# Fitting an antibody to a charged helical surface

A surface crowded with charges is a demanding place to bind. Each charged group that an antibody covers gives up water and needs a partner in return, while the hydrocarbon stems of arginine, lysine and glutamate offer much of the available nonpolar surface. The site here, on a YdeI/OmpD-associated family protein from Actinomycetes, is mostly helical and mixes acidic and basic side chains with threonines.

Every structure and binding outcome below is predicted by computation, not measured.

Target sequence: MAAGEVLEVEVELDTAPRELEVPEPLAEALARDSRAQAFWETLSYSNRQWHVLQVTSAKTDTTRERRIEKSIGMLRDGRAR

Starting antibody Fv: VH: QVQLQESGPGLVKPSETLSLTCTVSGSSVGSYNWHWVRQPPGKGLEGLGVILRSGITGYNSALMSRVTISKDNSKSQVSLKMSSLTAADTAVYYCARARIFSDDAVWGQGTTVTVSS VL: DIQMTQSPSSLSASLGDRVTISCSASQGISNELNWYQQKPDGTVKLLIYYASSLASGVPSRFSGSGSGTDYTLTISSLQPEDIATYYCQQGYGDSDTFGGGTKLEIK

Predicted structure:
Amino acid sequence: MAAGEVLEVEVELDTAPRELEVPEPLAEALARDSRAQAFWETLSYSNRQWHVLQVTSAKTDTTRERRIEKSIGMLRDGRAR
Amino acid sequence: QVQLQESGPGLVKPSETLSLTCTVSGSSVGSYNWHWVRQPPGKGLEGLGVILRSGITGYNSALMSRVTISKDNSKSQVSLKMSSLTAADTAVYYCARARIFSDDAVWGQGTTVTVSS
Amino acid sequence: DIQMTQSPSSLSASLGDRVTISCSASQGISNELNWYQQKPDGTVKLLIYYASSLASGVPSRFSGSGSGTDYTLTISSLQPEDIATYYCQQGYGDSDTFGGGTKLEIK
């Protein structure tokens, strides 16, 4: 999918729309940290959305990167939000 | 074990540019965020800025027109430049590795810089 | 920048006392606050990160609490090696800012 699109389509049984869109920098950070990625996969939609919102609501690149780092640390420690 | 060593001139004249180097051992420079902090004599700690893993910087707004932080991964160094020095810039200057949600903070021992004619 | 107001600026207490130090931010900082100890020789050590998490190797007599704009460092029973200046530092904004420090002395 192209970046930033509000339209979501995902192939699943006809029961679900596309899941939460994870910003690429956050997804890359998760991929680099297997412990954080594992805990992320256990989270509810609401808790995943909270982390995404922290990243997408950042007004500067500096703050955005620092919030991604914060999320990875929380997830590594087993903290949902 | 991670160690940080600040180095640079101890005495600098007003209006000149300060250049400090933080040499890092035991850690990759490219994998962490790096901070510069100073402490004028008898005063508290003052953050100067941060350079993030990606190379993005964030500076103290009161100083941002005069401060540049950079890093060189191949030399394991983090650098501070500060232009237009005055006597008010006399301080001990520290480099540090830190993250807000992490217990991995490490500080250097500091280097004293005096700005005087 | 986010201003950090730390109180008291200095404090004298007896061994075994419970000591509290306060830090107030000019806006909410979502627990993105560290506490540092600076010994008289100038060395700086992380005590508490993320408002309340104890750093490795730090004695359990140190604790942090608070939320929003108001945070507290507590030493439950003051020891001789706790002579130091204590600083809070926020990491919420684009750059970090520190409180003014609290110089702790033992009577």

Numbering runs sequentially along each chain, not by an antibody scheme. Each mutant is built on the running best, initially the starting antibody, and compared with it.

## 1. Heavy-chain positions 52 and 53

With aspartates in place of heavy-chain Leu52 and Arg53, predicted binding drops sharply. In CDR-H2, Leu52 rests against the target's Thr62, Glu65 and Arg66, while Arg53 sits near the like-charged target Arg32. The mutant cannot be placed reliably. Trading a nonpolar contact for negative charge near Glu65 may outweigh any relief of repulsion, but the substitutions cannot be judged separately. Both are discarded.

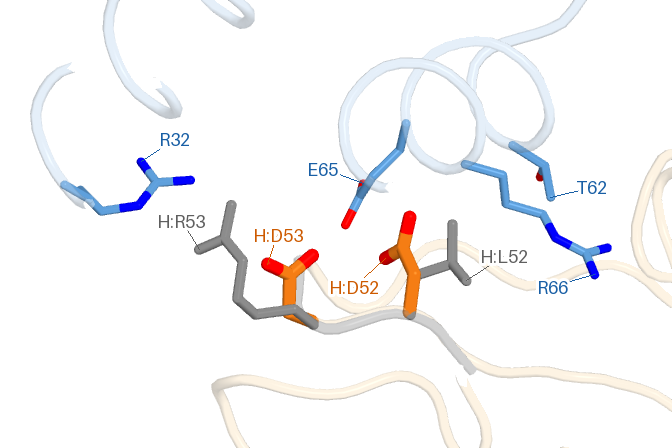
Aspartates in place of heavy-chain Leu52 and Arg53, laid onto the earlier pose by target Arg32, Thr62, Glu65 and Arg66, with old side chains gray, new ones orange and target residues blue. Throughout, dashed lines are the polar contacts of just the one model drawn; the text follows the consensus of the predictions, so the two can differ.

## 2. Heavy-chain position 56

The computed change in binding for lysine in place of heavy-chain Ile56 is negligible. This CDR-H2 isoleucine touches the target's Asp61 and Thr62. Lysine keeps the Asp61 contact and forms a salt bridge with Glu65, an ion pair that may only repay the cost of shedding water. Isoleucine stays.

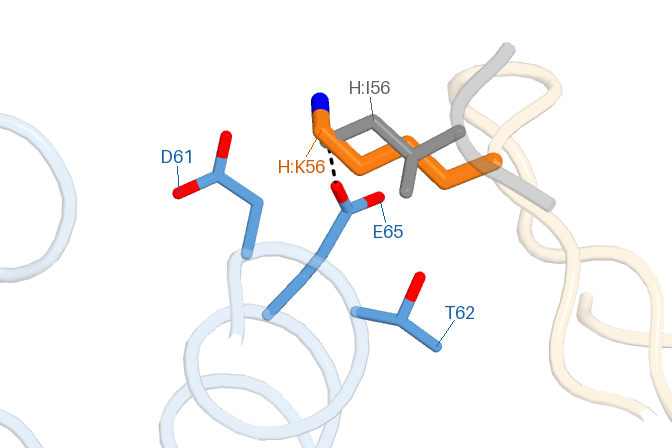
Lysine in place of heavy-chain Ile56, with target Asp61, Thr62 and Glu65.

## 3. Light-chain position 94

Histidine in place of light-chain Asp94 is modelled as detrimental. From CDR-L3, aspartate hydrogen-bonds to the target's Thr60 and Thr63, lies against Thr60 and Thr62, and makes a backbone hydrogen bond with Arg66. Histidine keeps only the Thr62 contact, and several heavy-chain contacts lapse too. A compact carboxylate seems to suit the threonine hydroxyls better than a ring, and Asp94 is retained.

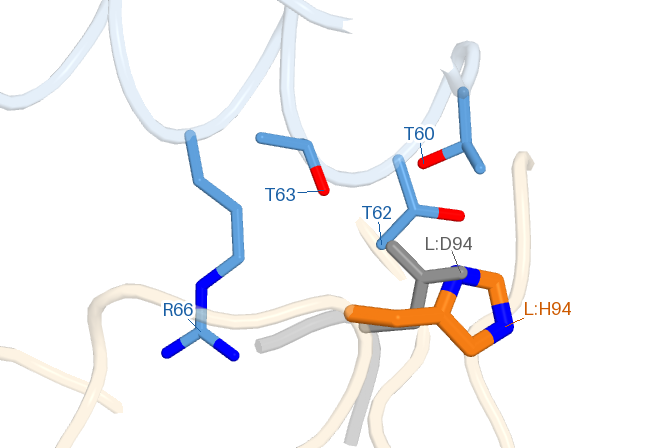
Histidine in place of light-chain Asp94, with target Thr60, Thr62, Thr63 and Arg66.

## 4. Light-chain position 92

With histidine in place of light-chain Tyr92, predicted binding holds steady. The CDR-L3 tyrosine hydrogen-bonds to the target's Arg67, whereas histidine only grazes Arg67 and Lys70. Heavy-chain Arg53 gains a salt bridge to target Glu69 as heavy-chain Arg99 loses touch with it. The tyrosine's bond appears dispensable or compensated, and the running best is unchanged.

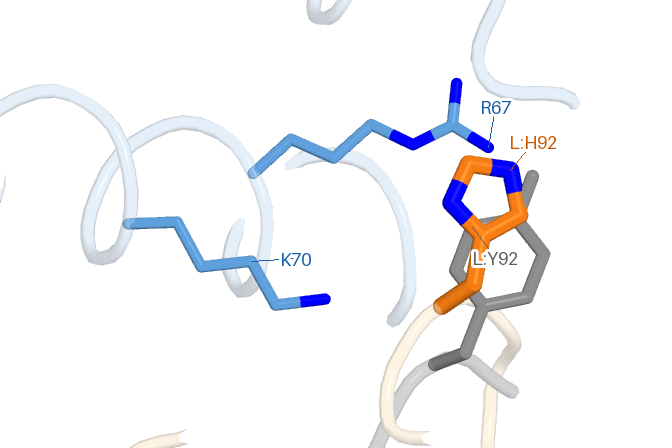
Histidine in place of light-chain Tyr92, with target Arg67 and Lys70.

## 5. Heavy-chain position 52 and light-chain position 94

For phenylalanine in place of heavy-chain Leu52 with tryptophan in place of light-chain Asp94, the computed change is a large decrease in binding. Both original residues contact the target's Thr62 and Arg66, and the mutant yields no trustworthy pose. The large rings may crowd this shared patch, and tryptophan lacks the carboxylate, but neither can be blamed alone. Neither is kept.

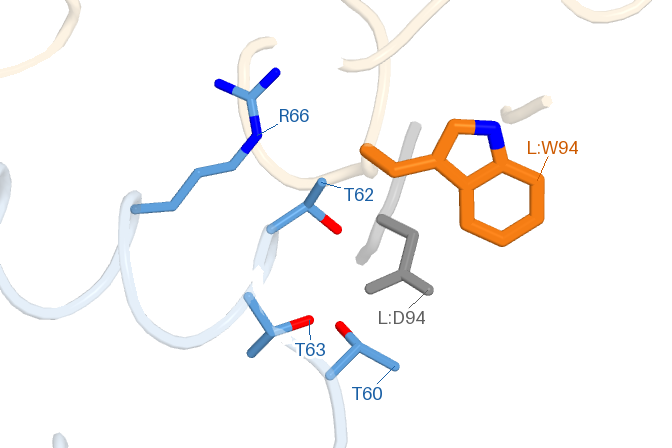
Tryptophan in place of light-chain Asp94, with target Thr60, Thr62, Thr63 and Arg66.

## 6. Light-chain position 94

Asparagine in place of light-chain Asp94 is predicted to be detrimental. The mutant's pose is too uncertain to show what becomes of the hydrogen bonds to the target's Thr60 and Thr63. Asparagine is nearly the same size as aspartate, but neutral, with a donor replacing an acceptor oxygen. This suggests that the carboxylate itself matters, beyond its shape. Aspartate stays.

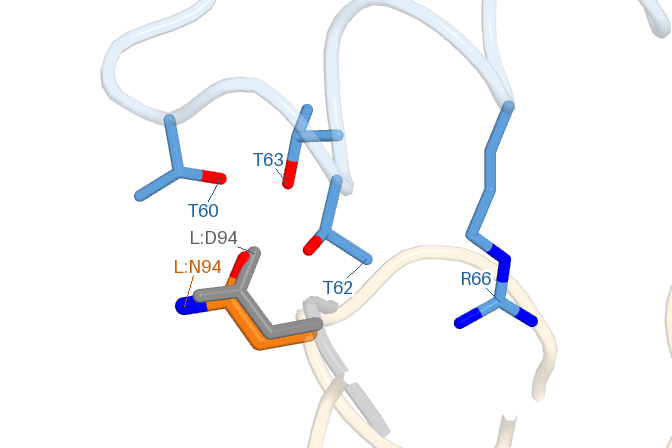
Asparagine in place of light-chain Asp94, laid onto the earlier pose by target Thr60, Thr62, Thr63 and Arg66.

## 7. Heavy-chain position 56

With leucine in place of heavy-chain Ile56, modelled binding rises. Leucine still lies against the target's Asp61 but leaves Thr62, while light-chain Tyr92 settles against target Arg67. Moving the side chain's branch away from the backbone may ease the fit, although the contacts give no clear explanation. This mutant becomes the running best.

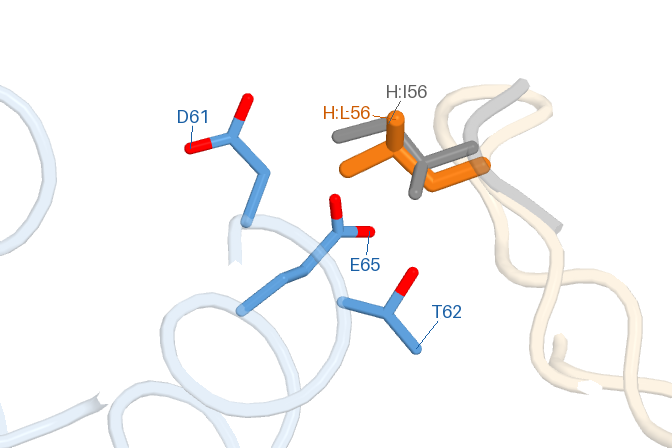
Leucine in place of heavy-chain Ile56, with target Asp61, Thr62 and Glu65.

## 8. Light-chain position 92

Phenylalanine in place of light-chain Tyr92 brings no appreciable change in predicted binding. The ring still lies on the target's Arg67, but the hydrogen bond disappears along with the hydroxyl. As with histidine, that bond seems to contribute little. Tyrosine remains.

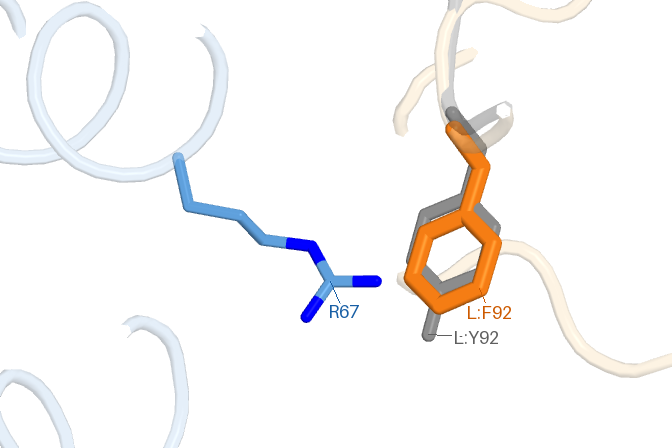
Phenylalanine in place of light-chain Tyr92, with target Arg67.

## 9. Light-chain position 91

Serine in place of light-chain Gly91 is computed to be beneficial. Either residue only brushes the target's Arg66, and the new contacts arise elsewhere. Heavy-chain Arg53 meets target Arg32, the heavy-chain Ile100 backbone hydrogen-bonds to target Glu69, and light-chain Tyr49 bonds to target Asp77. Serine is less flexible than glycine, so it may help indirectly by steadying CDR-L3. It joins Leu56 in the running best.

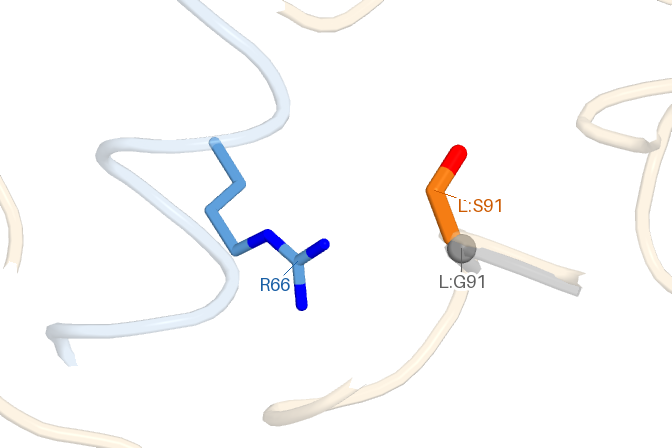
Serine in place of light-chain Gly91, with target Arg66.

## 10. Light-chain position 32

With aspartate in place of light-chain Glu32, binding is expected to stay level. Both acids reach from CDR-L1 to touch the target's Lys70 and form a salt bridge with it, so the flexible lysine apparently accommodates either length. The recently gained contacts of heavy-chain Arg53 and light-chain Tyr49 vanish without evident cost. Glutamate stays in the running best.

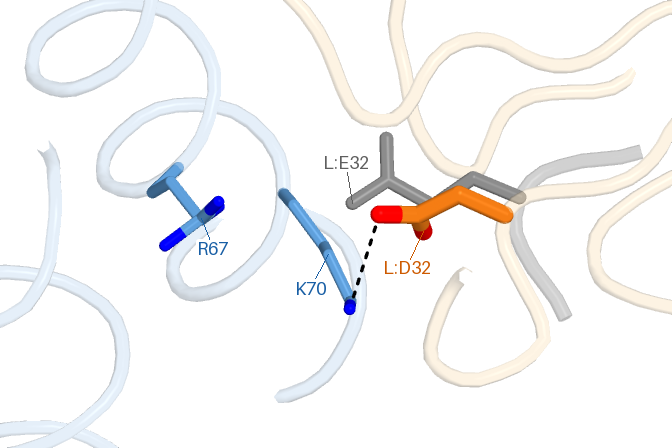
Aspartate in place of light-chain Glu32, with target Arg67 and Lys70.

## 11. Heavy-chain position 100

The modelled change in binding for glycine in place of heavy-chain Ile100 is negligible. In CDR-H3, isoleucine leans on the target's Arg66 and Lys70 and bonds through its backbone to Glu69. Glycine scarcely reaches Glu69 and Lys70. New backbone hydrogen bonds from light-chain Tyr92 and Asp94, to target Arg67 and Thr63 respectively, may offset the loss. Isoleucine is retained.

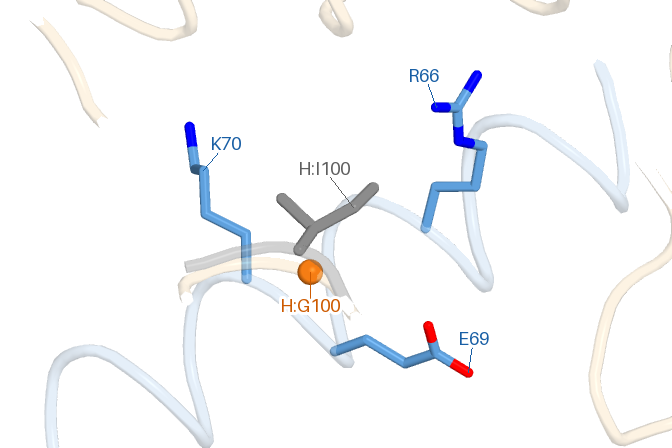
Glycine in place of heavy-chain Ile100, with target Arg66, Glu69 and Lys70.

## 12. Light-chain position 95

Isoleucine in place of light-chain Ser95 is predicted to be inconsequential. Both residues make only glancing contact with the target's Arg66, so the added hydrocarbon probably finds little to cover. The substitution is not carried forward.

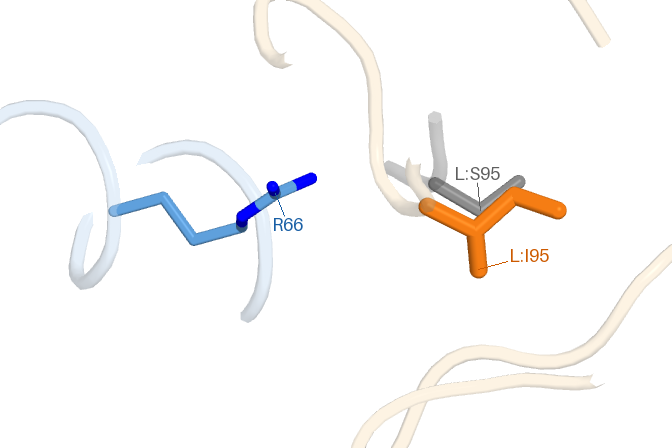
Isoleucine in place of light-chain Ser95, with target Arg66.

## 13. Heavy-chain position 100

With valine in place of heavy-chain Ile100, computed binding holds steady. Valine preserves the packing against the target's Arg66 and Lys70 and the backbone bond to Glu69. Isoleucine's extra carbon seems unimportant, in keeping with the tolerance for glycine. The running best stands.

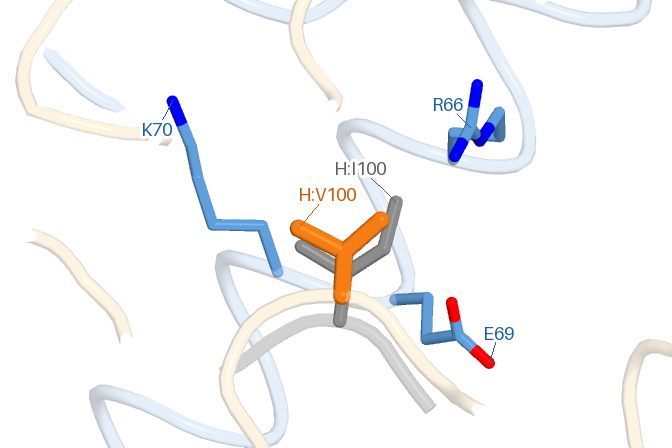
Valine in place of heavy-chain Ile100, with target Arg66, Glu69 and Lys70.

## 14. Heavy-chain positions 50 and 52

For alanine in place of heavy-chain Val50 with valine in place of heavy-chain Leu52, the prediction is a steep decrease in binding. Position 50 remains marginal to the target's Arg66. Val52 still meets Glu65 and Arg66 but falls short of Thr62, which light-chain Asp94 also stops touching. Shrinking both side chains may leave the interface underfilled or the loop poorly supported, though their shares are unknown. Both are dropped.

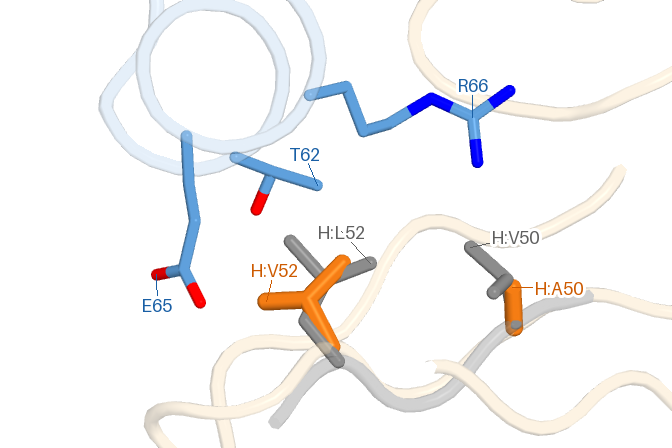
Alanine and valine in place of heavy-chain Val50 and Leu52, with target Thr62, Glu65 and Arg66.

## 15. Heavy-chain position 100

Tyrosine in place of heavy-chain Ile100 is modelled as detrimental. It hydrogen-bonds to the target's Arg66 and rests on Glu69 and Lys70, but the backbone bond to Glu69 is gone. Heavy-chain Asn33 also loses its hydrogen bond to Glu69, and heavy-chain Arg99 its packing there. Since glycine and valine are tolerated, the bulky ring probably disturbs its neighbors. Isoleucine stays.

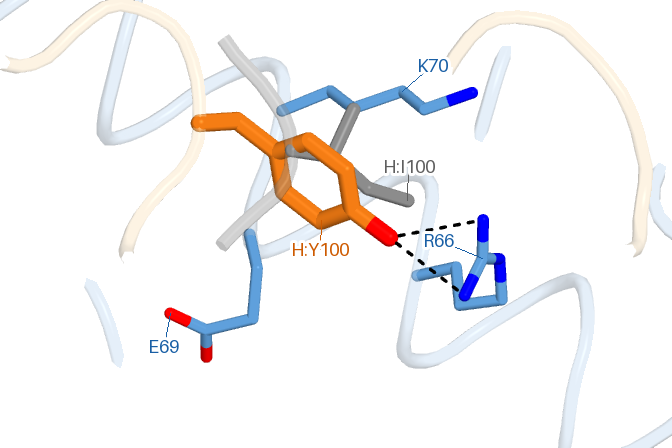
Tyrosine in place of heavy-chain Ile100, with target Arg66, Glu69 and Lys70.

## 16. Heavy-chain position 56

With arginine in place of heavy-chain Leu56, predicted binding barely moves. Arginine keeps the contact with the target's Asp61 and adds a salt bridge to Glu65, while heavy-chain Phe101 slips off target Lys70. As with lysine, the added ion pair brings no net gain over the residue it replaces. Leucine remains.

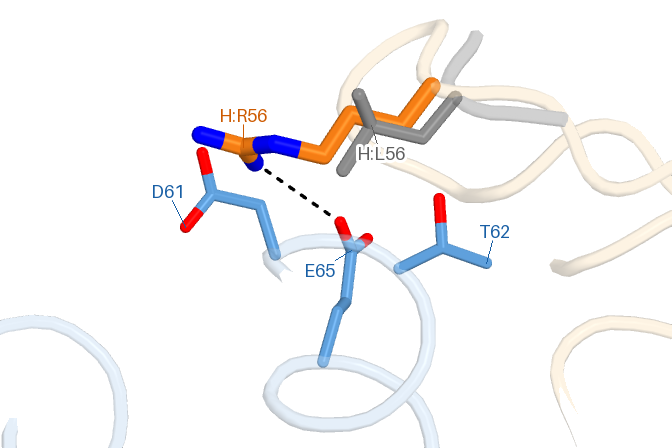
Arginine in place of heavy-chain Leu56, with target Asp61, Thr62 and Glu65.

## 17. Light-chain positions 50 and 96

For phenylalanine in place of light-chain Tyr50 with asparagine in place of light-chain Asp96, the computed change is a large decrease in binding. The CDR-L2 ring extends its contact from the target's Arg79 to Lys70 and Met74. In CDR-L3, however, Asn96 hardly touches target Arg66, with which aspartate forms a salt bridge. Leaving that arginine without its counter-charge is the likelier cause, though no mutant tests it alone. Neither substitution is kept.

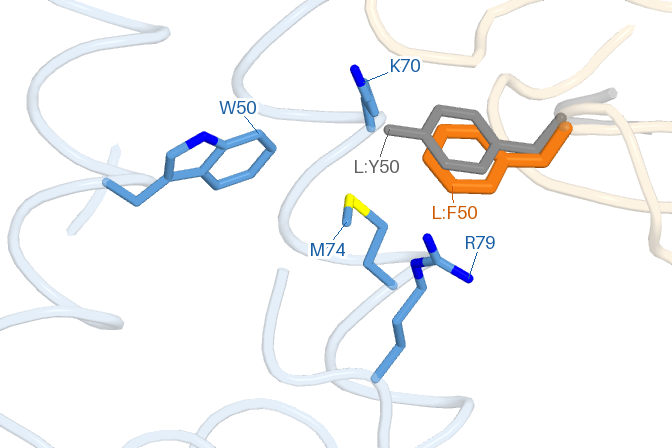
Phenylalanine in place of light-chain Tyr50, with target Trp50, Lys70, Met74 and Arg79.

## 18. Heavy-chain position 101 and light-chain position 32

Tyrosine in place of heavy-chain Phe101, together with aspartate in place of light-chain Glu32, is predicted to be beneficial. The CDR-H3 ring still covers the target's Lys70, Gly73, Met74, Asp77 and Arg79, and tyrosine adds hydrogen bonds to Asp77 and Arg79. Light-chain Asp32 preserves the Lys70 salt bridge, and heavy-chain Arg53 no longer sits close to target Arg32. Because Asp32 alone is neutral on the same background, the tyrosine probably supplies the gain. Both enter the running best.

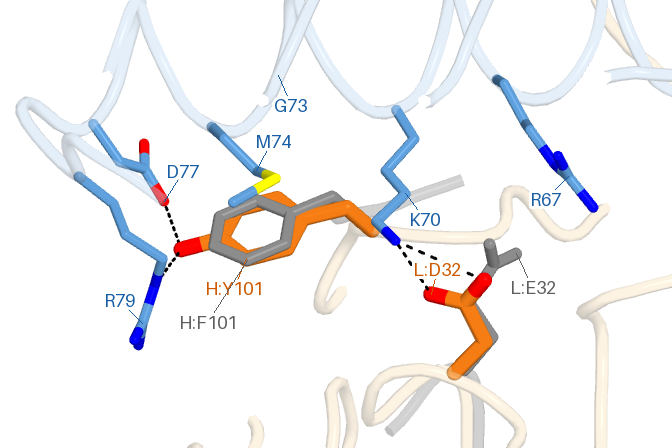
Tyrosine in place of heavy-chain Phe101 and aspartate in place of light-chain Glu32, with target Lys70, Gly73, Met74, Asp77 and Arg79.

## The resulting antibody

The best design overall is mutant 18, carrying heavy-chain Leu56 and Tyr101 and light-chain Asp32 and Ser91. It is predicted to bind far better than the starting antibody, with a confidently modelled interface.

Final sequence: VH: QVQLQESGPGLVKPSETLSLTCTVSGSSVGSYNWHWVRQPPGKGLEGLGVILRSGLTGYNSALMSRVTISKDNSKSQVSLKMSSLTAADTAVYYCARARIYSDDAVWGQGTTVTVSS VL: DIQMTQSPSSLSASLGDRVTISCSASQGISNDLNWYQQKPDGTVKLLIYYASSLASGVPSRFSGSGSGTDYTLTISSLQPEDIATYYCQQSYGDSDTFGGGTKLEIK

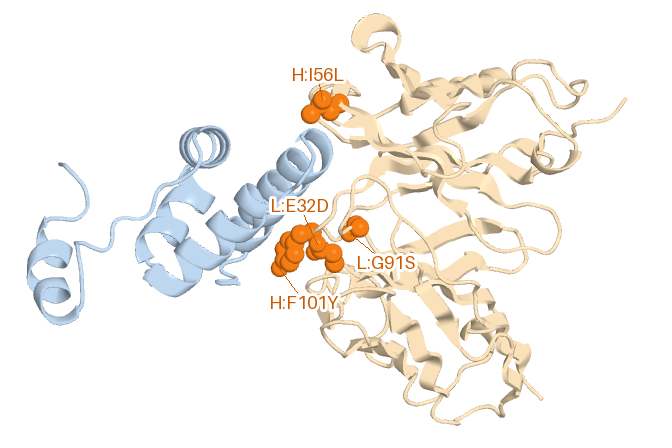
The final complex, with the target pale blue, the antibody pale orange and the side chains that differ from the start as orange spheres.

## What this target wants

The predictions favor well-placed acids on the light chain: Asp94 at the target's Thr60 and Thr63, Asp96 opposite Arg66, and either acid at position 32 opposite Lys70. The evidence is most direct for Asp94, where even asparagine falls short.

On the heavy chain, they favor tyrosine at 101, whose ring lies over the target's Gly73 and Met74 while its hydroxyl can both donate and accept hydrogen bonds near Asp77 and Arg79. Leucine suits position 56, beside target Asp61, and arginine does about as well. Leu52 appears worth preserving against target Thr62, Glu65 and Arg66, although it is only ever changed alongside another residue. Just off the main contacts, serine is preferred to glycine at light-chain 91, while light-chain 92 and 95 tolerate the replacements tried.

The predictions argue against removing the CDR-L3 carboxylates or putting a bulky ring at heavy-chain 100, where smaller residues suffice. They also caution against assuming that an extra salt bridge or hydrogen bond will help, particularly when it displaces the contacts around it.